# Reading the interface between a minibinder and a phage tail assembly chaperone

The starting design is a 71-residue helical minibinder that lays its third and fourth helices against a phage tail assembly chaperone protein (E, or 41 or 14). All structures and outcomes described here are computed predictions, not experimental measurements.

Target sequence: MSNQKANPNATAAPAADPNFVALDEPLRRGDQEITGVTLRKPRTGELRGVPLAQLLQLDVGALQTVLPRITTPTLTAHDVGNLDPADLLAVATVLSGFFMTKAERASLPA

Starting design: METIKEVIELFASGEISPREFVRRGLRLVRERGLGERAEEFIEFLAITYAHNPKRFSVEDAVRGFEIILNQ

Backbone model:
Amino acid sequence: MSNQKANPNATAAPAADPNFVALDEPLRRGDQEITGVTLRKPRTGELRGVPLAQLLQLDVGALQTVLPRITTPTLTAHDVGNLDPADLLAVATVLSGFFMTKAERASLPA
Amino acid sequence: METIKEVIELFASGEISPREFVRRGLRLVRERGLGERAEEFIEFLAITYAHNPKRFSVEDAVRGFEIILNQ
């Protein structure tokens, strides 16, 4: 019976989740280390007051407003401000996929 | 063999247009079967760099691409 006991704190298996980002530079929060985050699709109210153009330009203030609402584990605004630039780019790519329509993406390449 | 780093470098230097960057980047991603997130990264980077070409270094953009691939 050596189930590997499982630790009730075991993180969810990543399971090829397209909304998971493994951070190249982990963040600290207290005694925890955040090594990856999963984003979910924001609800309409979670985007209200945040100009889409600022998100697409990677404005840190806009990202500090939206990412805490939709990340697991929750990134604080401070955590977002401390993301490595490459990690920020990766997280923002996933976020942009939630609110750009397929038509908007299709219009980029000829 | 063209690499995604080389295509990003050409785009950041202004040697290829945003449209050509997307065309070449998507070709590489699709040839290698890297997935929809990799395609979205190419498209997102084209938008971001066209607006502010110094927003990220080439190295940070390449690292961001690699992070996306680790999904």

At the centre, binder Phe41, Phe44 and Phe56 cover a largely hydrophobic patch that includes target Leu56, Leu58, Leu89 and Thr93. Around it, binder Arg37 reaches the target loop at Pro18, and binder Arg63 pairs with target Asp24 and Asp84.

## R37L/F44L

The call for R37L/F44L is that predicted binding is sharply down. On binder helix 3, Arg37 hydrogen-bonds to target Asn19 and the Pro18 backbone, while Phe44 sits in the hydrophobic patch. Leucine cannot make those hydrogen bonds, but the mutant has no reliable pose, and this pair alone cannot separate the two effects.

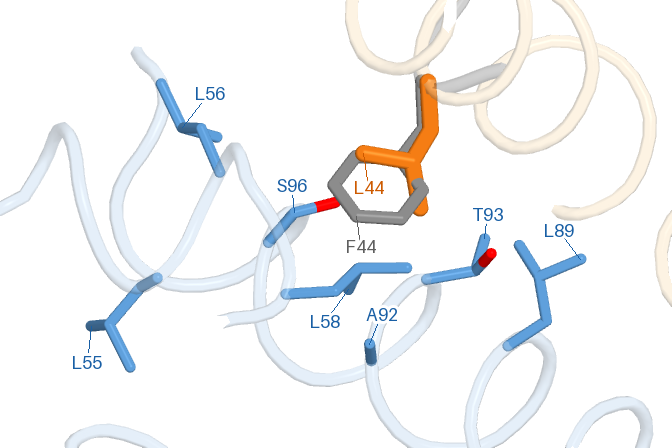
F44L overlaid on the earlier pose near target Leu56, Leu58 and Leu89, with the old side chain gray, the new one orange and target residues blue. Throughout, dashed lines are the polar contacts of just the one model drawn; the text goes by what most predictions agree on, which may be fewer bonds.

## V22Y/R63F

V22Y/R63F is predicted to weaken binding greatly. Binder Val22, on helix 2, has no persistent target contact, whereas Arg63, on helix 4, makes salt bridges that phenylalanine cannot. The mutant cannot be placed with confidence; the lost charge could be responsible, as could tyrosine disturbing the fold.

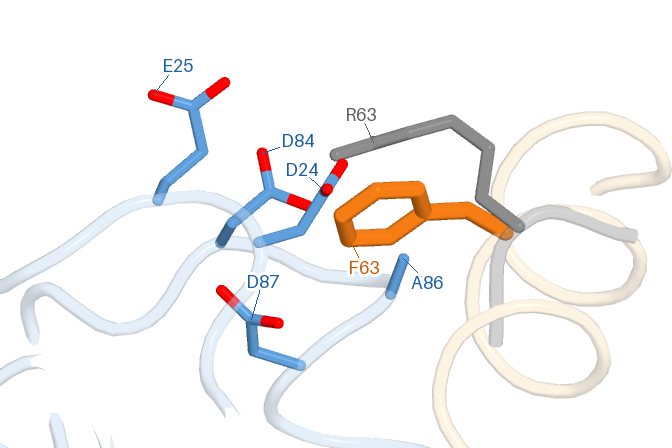
R63F overlaid on the earlier pose beside target Asp24, Asp84 and Ala86.

## E40N/I68V

With the start as the baseline, E40N/I68V raises predicted affinity and becomes the working design. On binder helix 3, Glu40 rested against target Arg105, and Asn40 now hydrogen-bonds to it. On helix 4, the smaller Val68 keeps isoleucine's contacts with target Ala90 and Thr93.

Binder Arg37 also trades its contacts with target Asn19 and Val94 for a hydrogen bond to the Phe20 backbone, and binder Arg19 leaves target Ala110. The interface may settle more comfortably, though neither mutation can be credited alone.

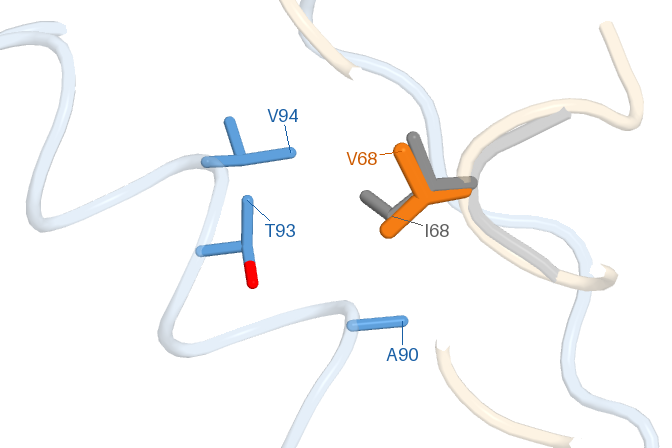
I68V beside target Ala90, Thr93 and Val94.

## D60E

My read on D60E is probably no real difference in predicted affinity, so the working design keeps Asp60. Either acid on binder helix 4 leans on target Pro85, suggesting room for an extra methylene. Binder Arg19 regains target Ala110 without evident benefit.

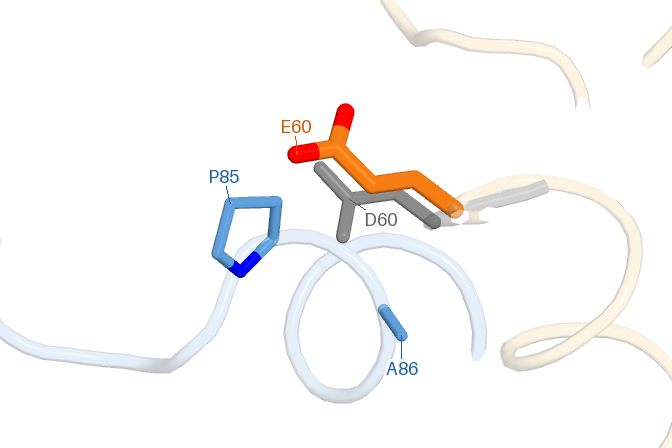
D60E beside target Pro85 and Ala86.

## D60I

Against the target, D60I is expected to make a much worse binder. The acid beside target Pro85 becomes a hydrophobic, beta-branched side chain, and no dependable pose emerges. Since glutamate is tolerated, either the lost polarity or the added bulk near the backbone may matter.

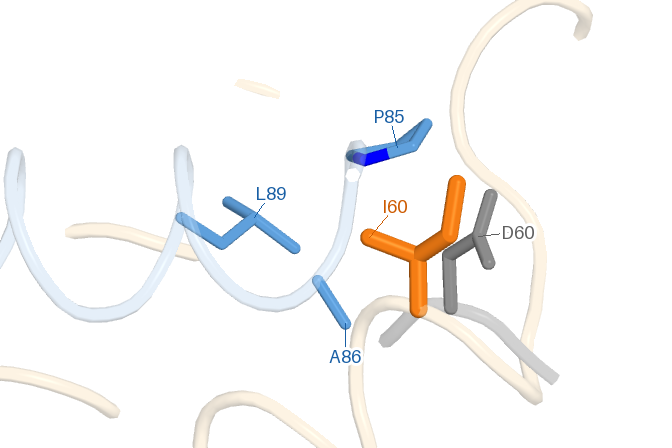
D60I overlaid on the earlier pose near target Pro85, Ala86 and Leu89.

## G64V

For G64V, computed binding is far down. Gly64 on binder helix 4 only grazes target Ala86 and Ala90, and the valine mutant has no convincing placement. I suspect that the absence of a side chain lets the helices approach closely, and valine wedges them apart.

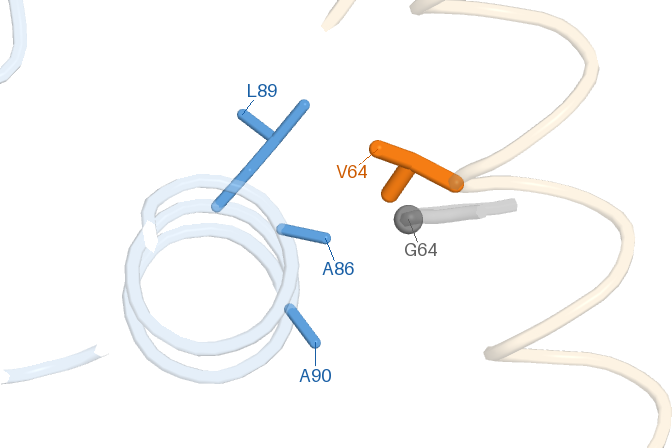
G64V facing target Ala86, Leu89 and Ala90.

## R37T

R37T weakens modelled binding. Binder Arg37 hydrogen-bonds to the backbone of target Pro18 and Phe20; threonine, apparently too short for this, merely brushes target Pro18, Thr93 and Val94. Elsewhere, binder Gln71 picks up target Pro18, while binder Glu43 loses target Arg105.

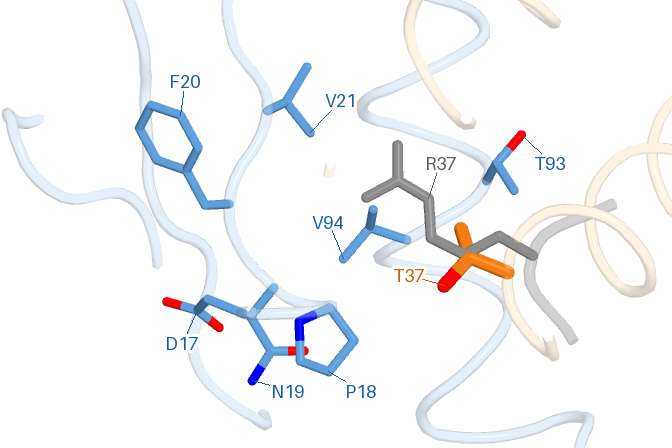
R37T near target Pro18, Phe20, Thr93 and Val94.

## R63E

Relative to the working design, R63E lowers predicted affinity steeply. Binder Arg63 bridges target Asp24 and Asp84 and lies against Ala86. The mutant's pose is uncertain, but placing a negative charge between those carboxylates plausibly turns attraction into repulsion.

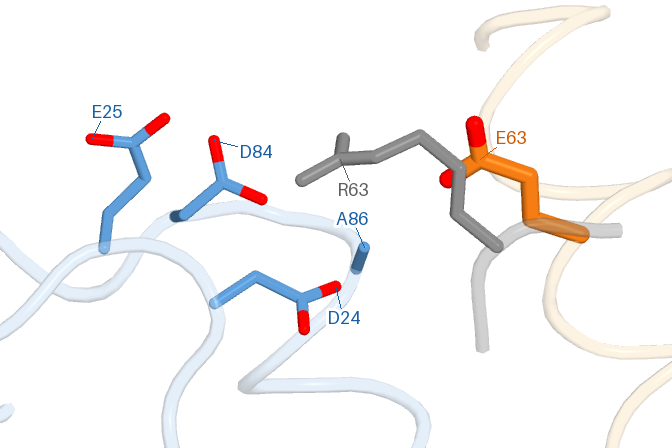
R63E among target Asp24, Glu25, Asp84 and Ala86.

## F41K

I read F41K as a large loss in predicted affinity. Phe41, on binder helix 3, covers target Leu89 and Thr93, and with lysine the binder finds no well-defined seat. Burying a charge where the ring was is probably costly.

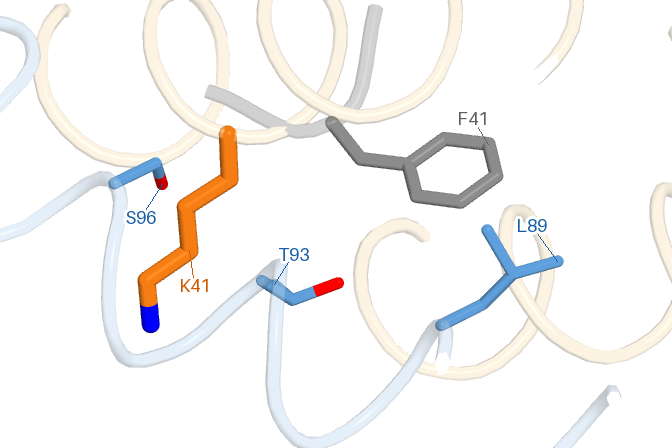
F41K beside target Leu89, Thr93 and Ser96.

## R37Y

R37Y makes for a much worse binder in the prediction. Tyrosine touches target Pro18 and Val94 and hydrogen-bonds to Asn19, and binder Arg19 regains target Ala110. However, arginine's bonds to the target backbone at Pro18 and Phe20 are gone, and the new contacts seem a poor substitute.

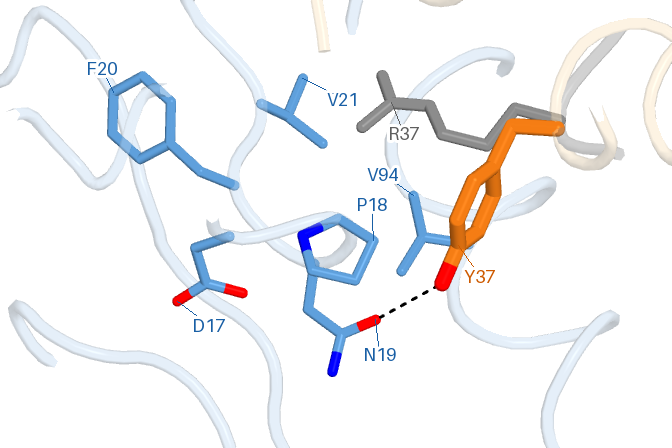
R37Y beside target Pro18, Asn19, Phe20 and Val94.

## F44L

The call for F44L alone is that predicted binding is up, and it joins the working design. Leucine keeps target Leu56, Leu58, Ala92 and Thr93 but here gives up Leu89 and Ser96. Binder Phe41 also loses target Thr93, and binder Ile47 loses target Met100.

These losses do not explain the gain, although the smaller side chain may fit with less strain. The result points to R37L as the likely liability in R37L/F44L, with the caveat that the background has changed.

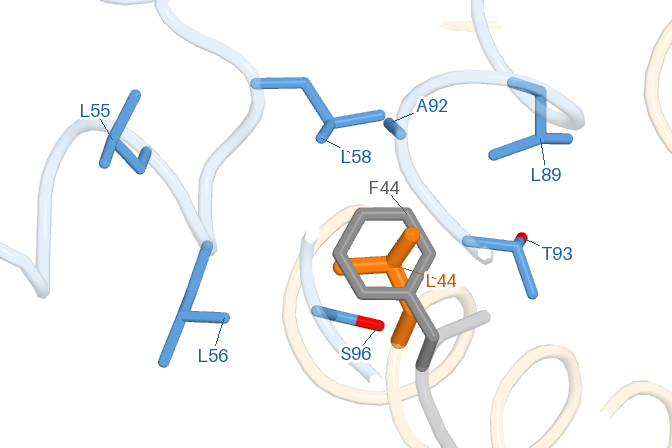
F44L among target Leu56, Leu58, Ala92 and Thr93.

## R37I

R37I severely weakens computed binding. In the working design, Arg37 hydrogen-bonds to the backbone of target Phe20. Isoleucine has neither the reach nor a side-chain donor, which may be why this mutant lacks a trustworthy pose.

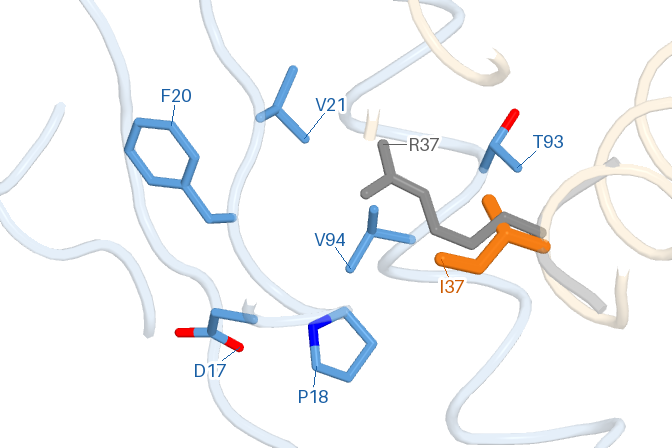
R37I overlaid on the earlier pose near target Pro18, Phe20 and Val94.

## E36R/I47V

E36R/I47V keeps predicted affinity about at baseline and is not carried forward. Both sites lie on binder helix 3. Position 36 makes no lasting target contact with either charge, and Val47 touches target Leu56 as isoleucine does, so the interface changes little.

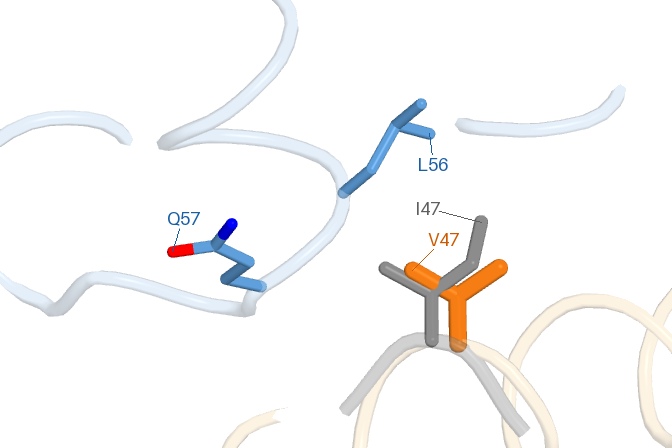
I47V beside target Leu56 and Gln57.

## D60Y

My read on D60Y is a large drop in expected affinity. Binder Asp60 touches target Pro85 and lies near the like charge of target Asp84, so removing the acid might look helpful. Yet tyrosine leaves the pose unresolved, as isoleucine does, suggesting that this spot dislikes bulky, uncharged replacements.

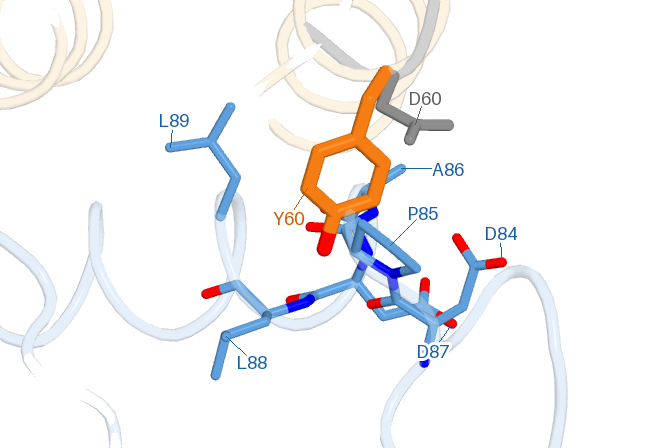
D60Y overlaid on the earlier pose near target Asp84, Pro85 and Ala86.

## T48A

T48A makes for a better predicted binder and enters the working design. On binder helix 3, both threonine and alanine rest against target Leu58. The contacts alone offer no explanation, but a small methyl group may suit that leucine better than a branched side chain carrying a hydroxyl.

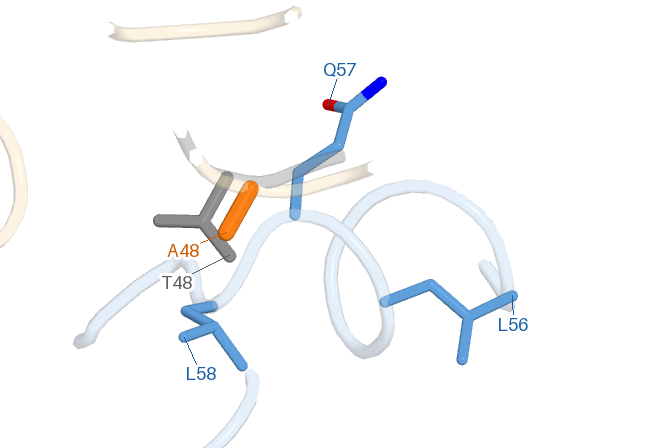
T48A beside target Leu56, Gln57 and Leu58.

## I67R/V68I

For I67R/V68I, modelled binding is sharply down. On binder helix 4, Ile67 spans target Asp24, Ala86, Asp87 and Ala90; arginine forms salt bridges with the aspartates but abandons the alanines. The restored binder Ile68 still meets target Ala90 and Thr93.

Meanwhile, binder Arg37 loses target Pro18, and binder Gln71 gains a hydrogen bond to the backbone of target Ala22. The salt bridges may not repay the lost nonpolar packing, though reverting position 68 could also contribute.

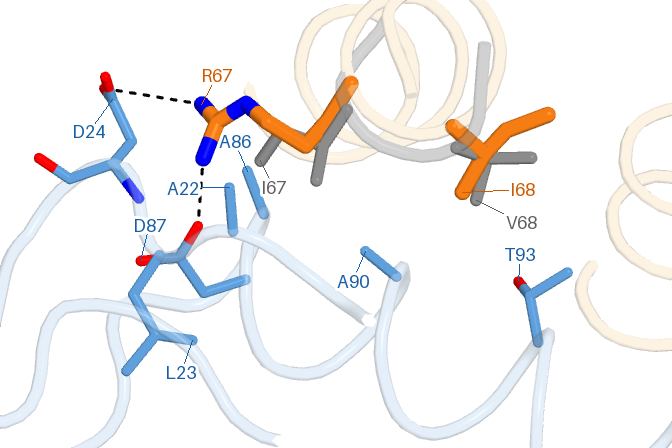
I67R/V68I near target Asp24, Asp87, Ala90 and Thr93.

## L45V

L45V is predicted to weaken binding greatly. Leu45 on binder helix 3 only skims target Leu89, which hardly explains why the mutant cannot be reliably placed. Valine is shorter and less favorable in helices, so it may disturb the binder's own structure.

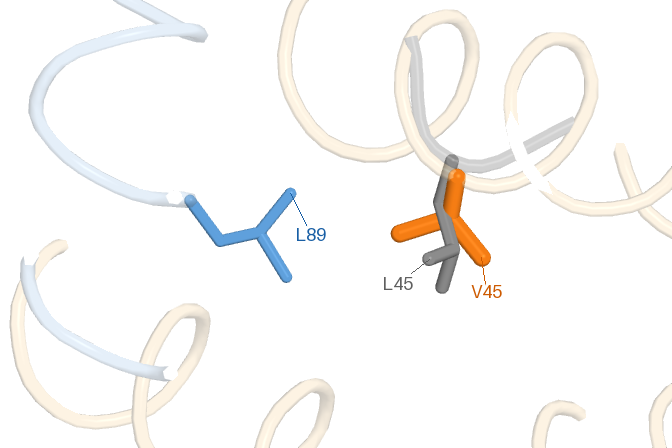
L45V overlaid on the earlier pose beside target Leu89.

## H51D

Compared with the working design, H51D lowers computed affinity. His51 on binder helix 3 lies against target Gln57, which the shorter aspartate scarcely reaches. Reduced packing is a plausible cause, and histidine stays.

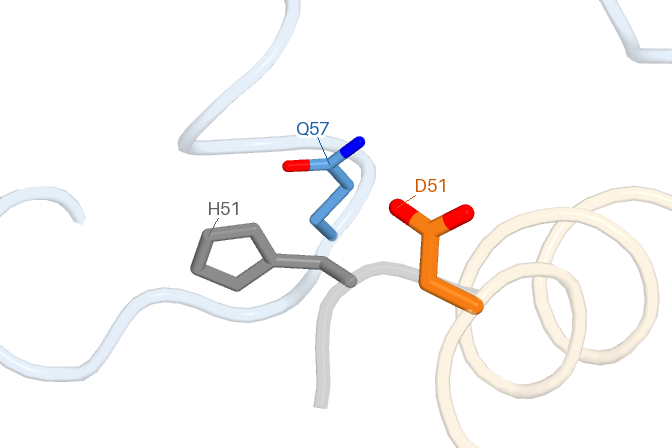
H51D beside target Gln57.

## E40N/F44L/T48A/I68V and what the target wants

The best design overall carries E40N/F44L/T48A/I68V and is predicted to bind far better than the start, with a confidently modelled interface.

Final design: METIKEVIELFASGEISPREFVRRGLRLVRERGLGERAENFIELLAIAYAHNPKRFSVEDAVRGFEIVLNQ

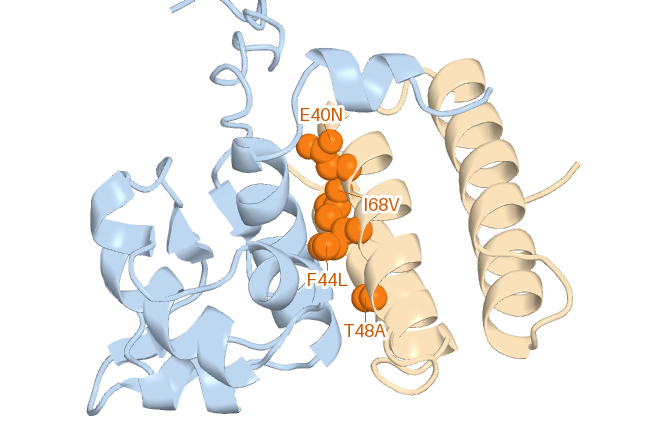
The final complex, with the target pale blue, the binder pale orange and the side chains that differ from the start as orange spheres.

The predictions favor a compact hydrophobic face. Binder Phe41, Leu44, Ala48 and Phe56 cover the patch around target Leu56, Leu58 and Leu89, while binder Ile67 and Val68 follow the target helix along Ala86, Ala90 and Thr93. Leucine is preferred to phenylalanine at binder position 44, and alanine to threonine at 48. Binder Asn40 and Val68 are supported only as a pair, and Asn40's bond to target Arg105 is absent from the final interface.

Around that face, the predictions favor arginine at binder position 37, to reach the target backbone at Pro18 and Phe20, and at binder position 63, to pair with target Asp24 and Asp84. They also favor keeping the binder's Leu45, His51, Gly64 and an acid at 60. They argue against replacing either arginine, putting lysine at 41, crowding 60 or 64, and, less certainly, trading the packing at 67 for salt bridges.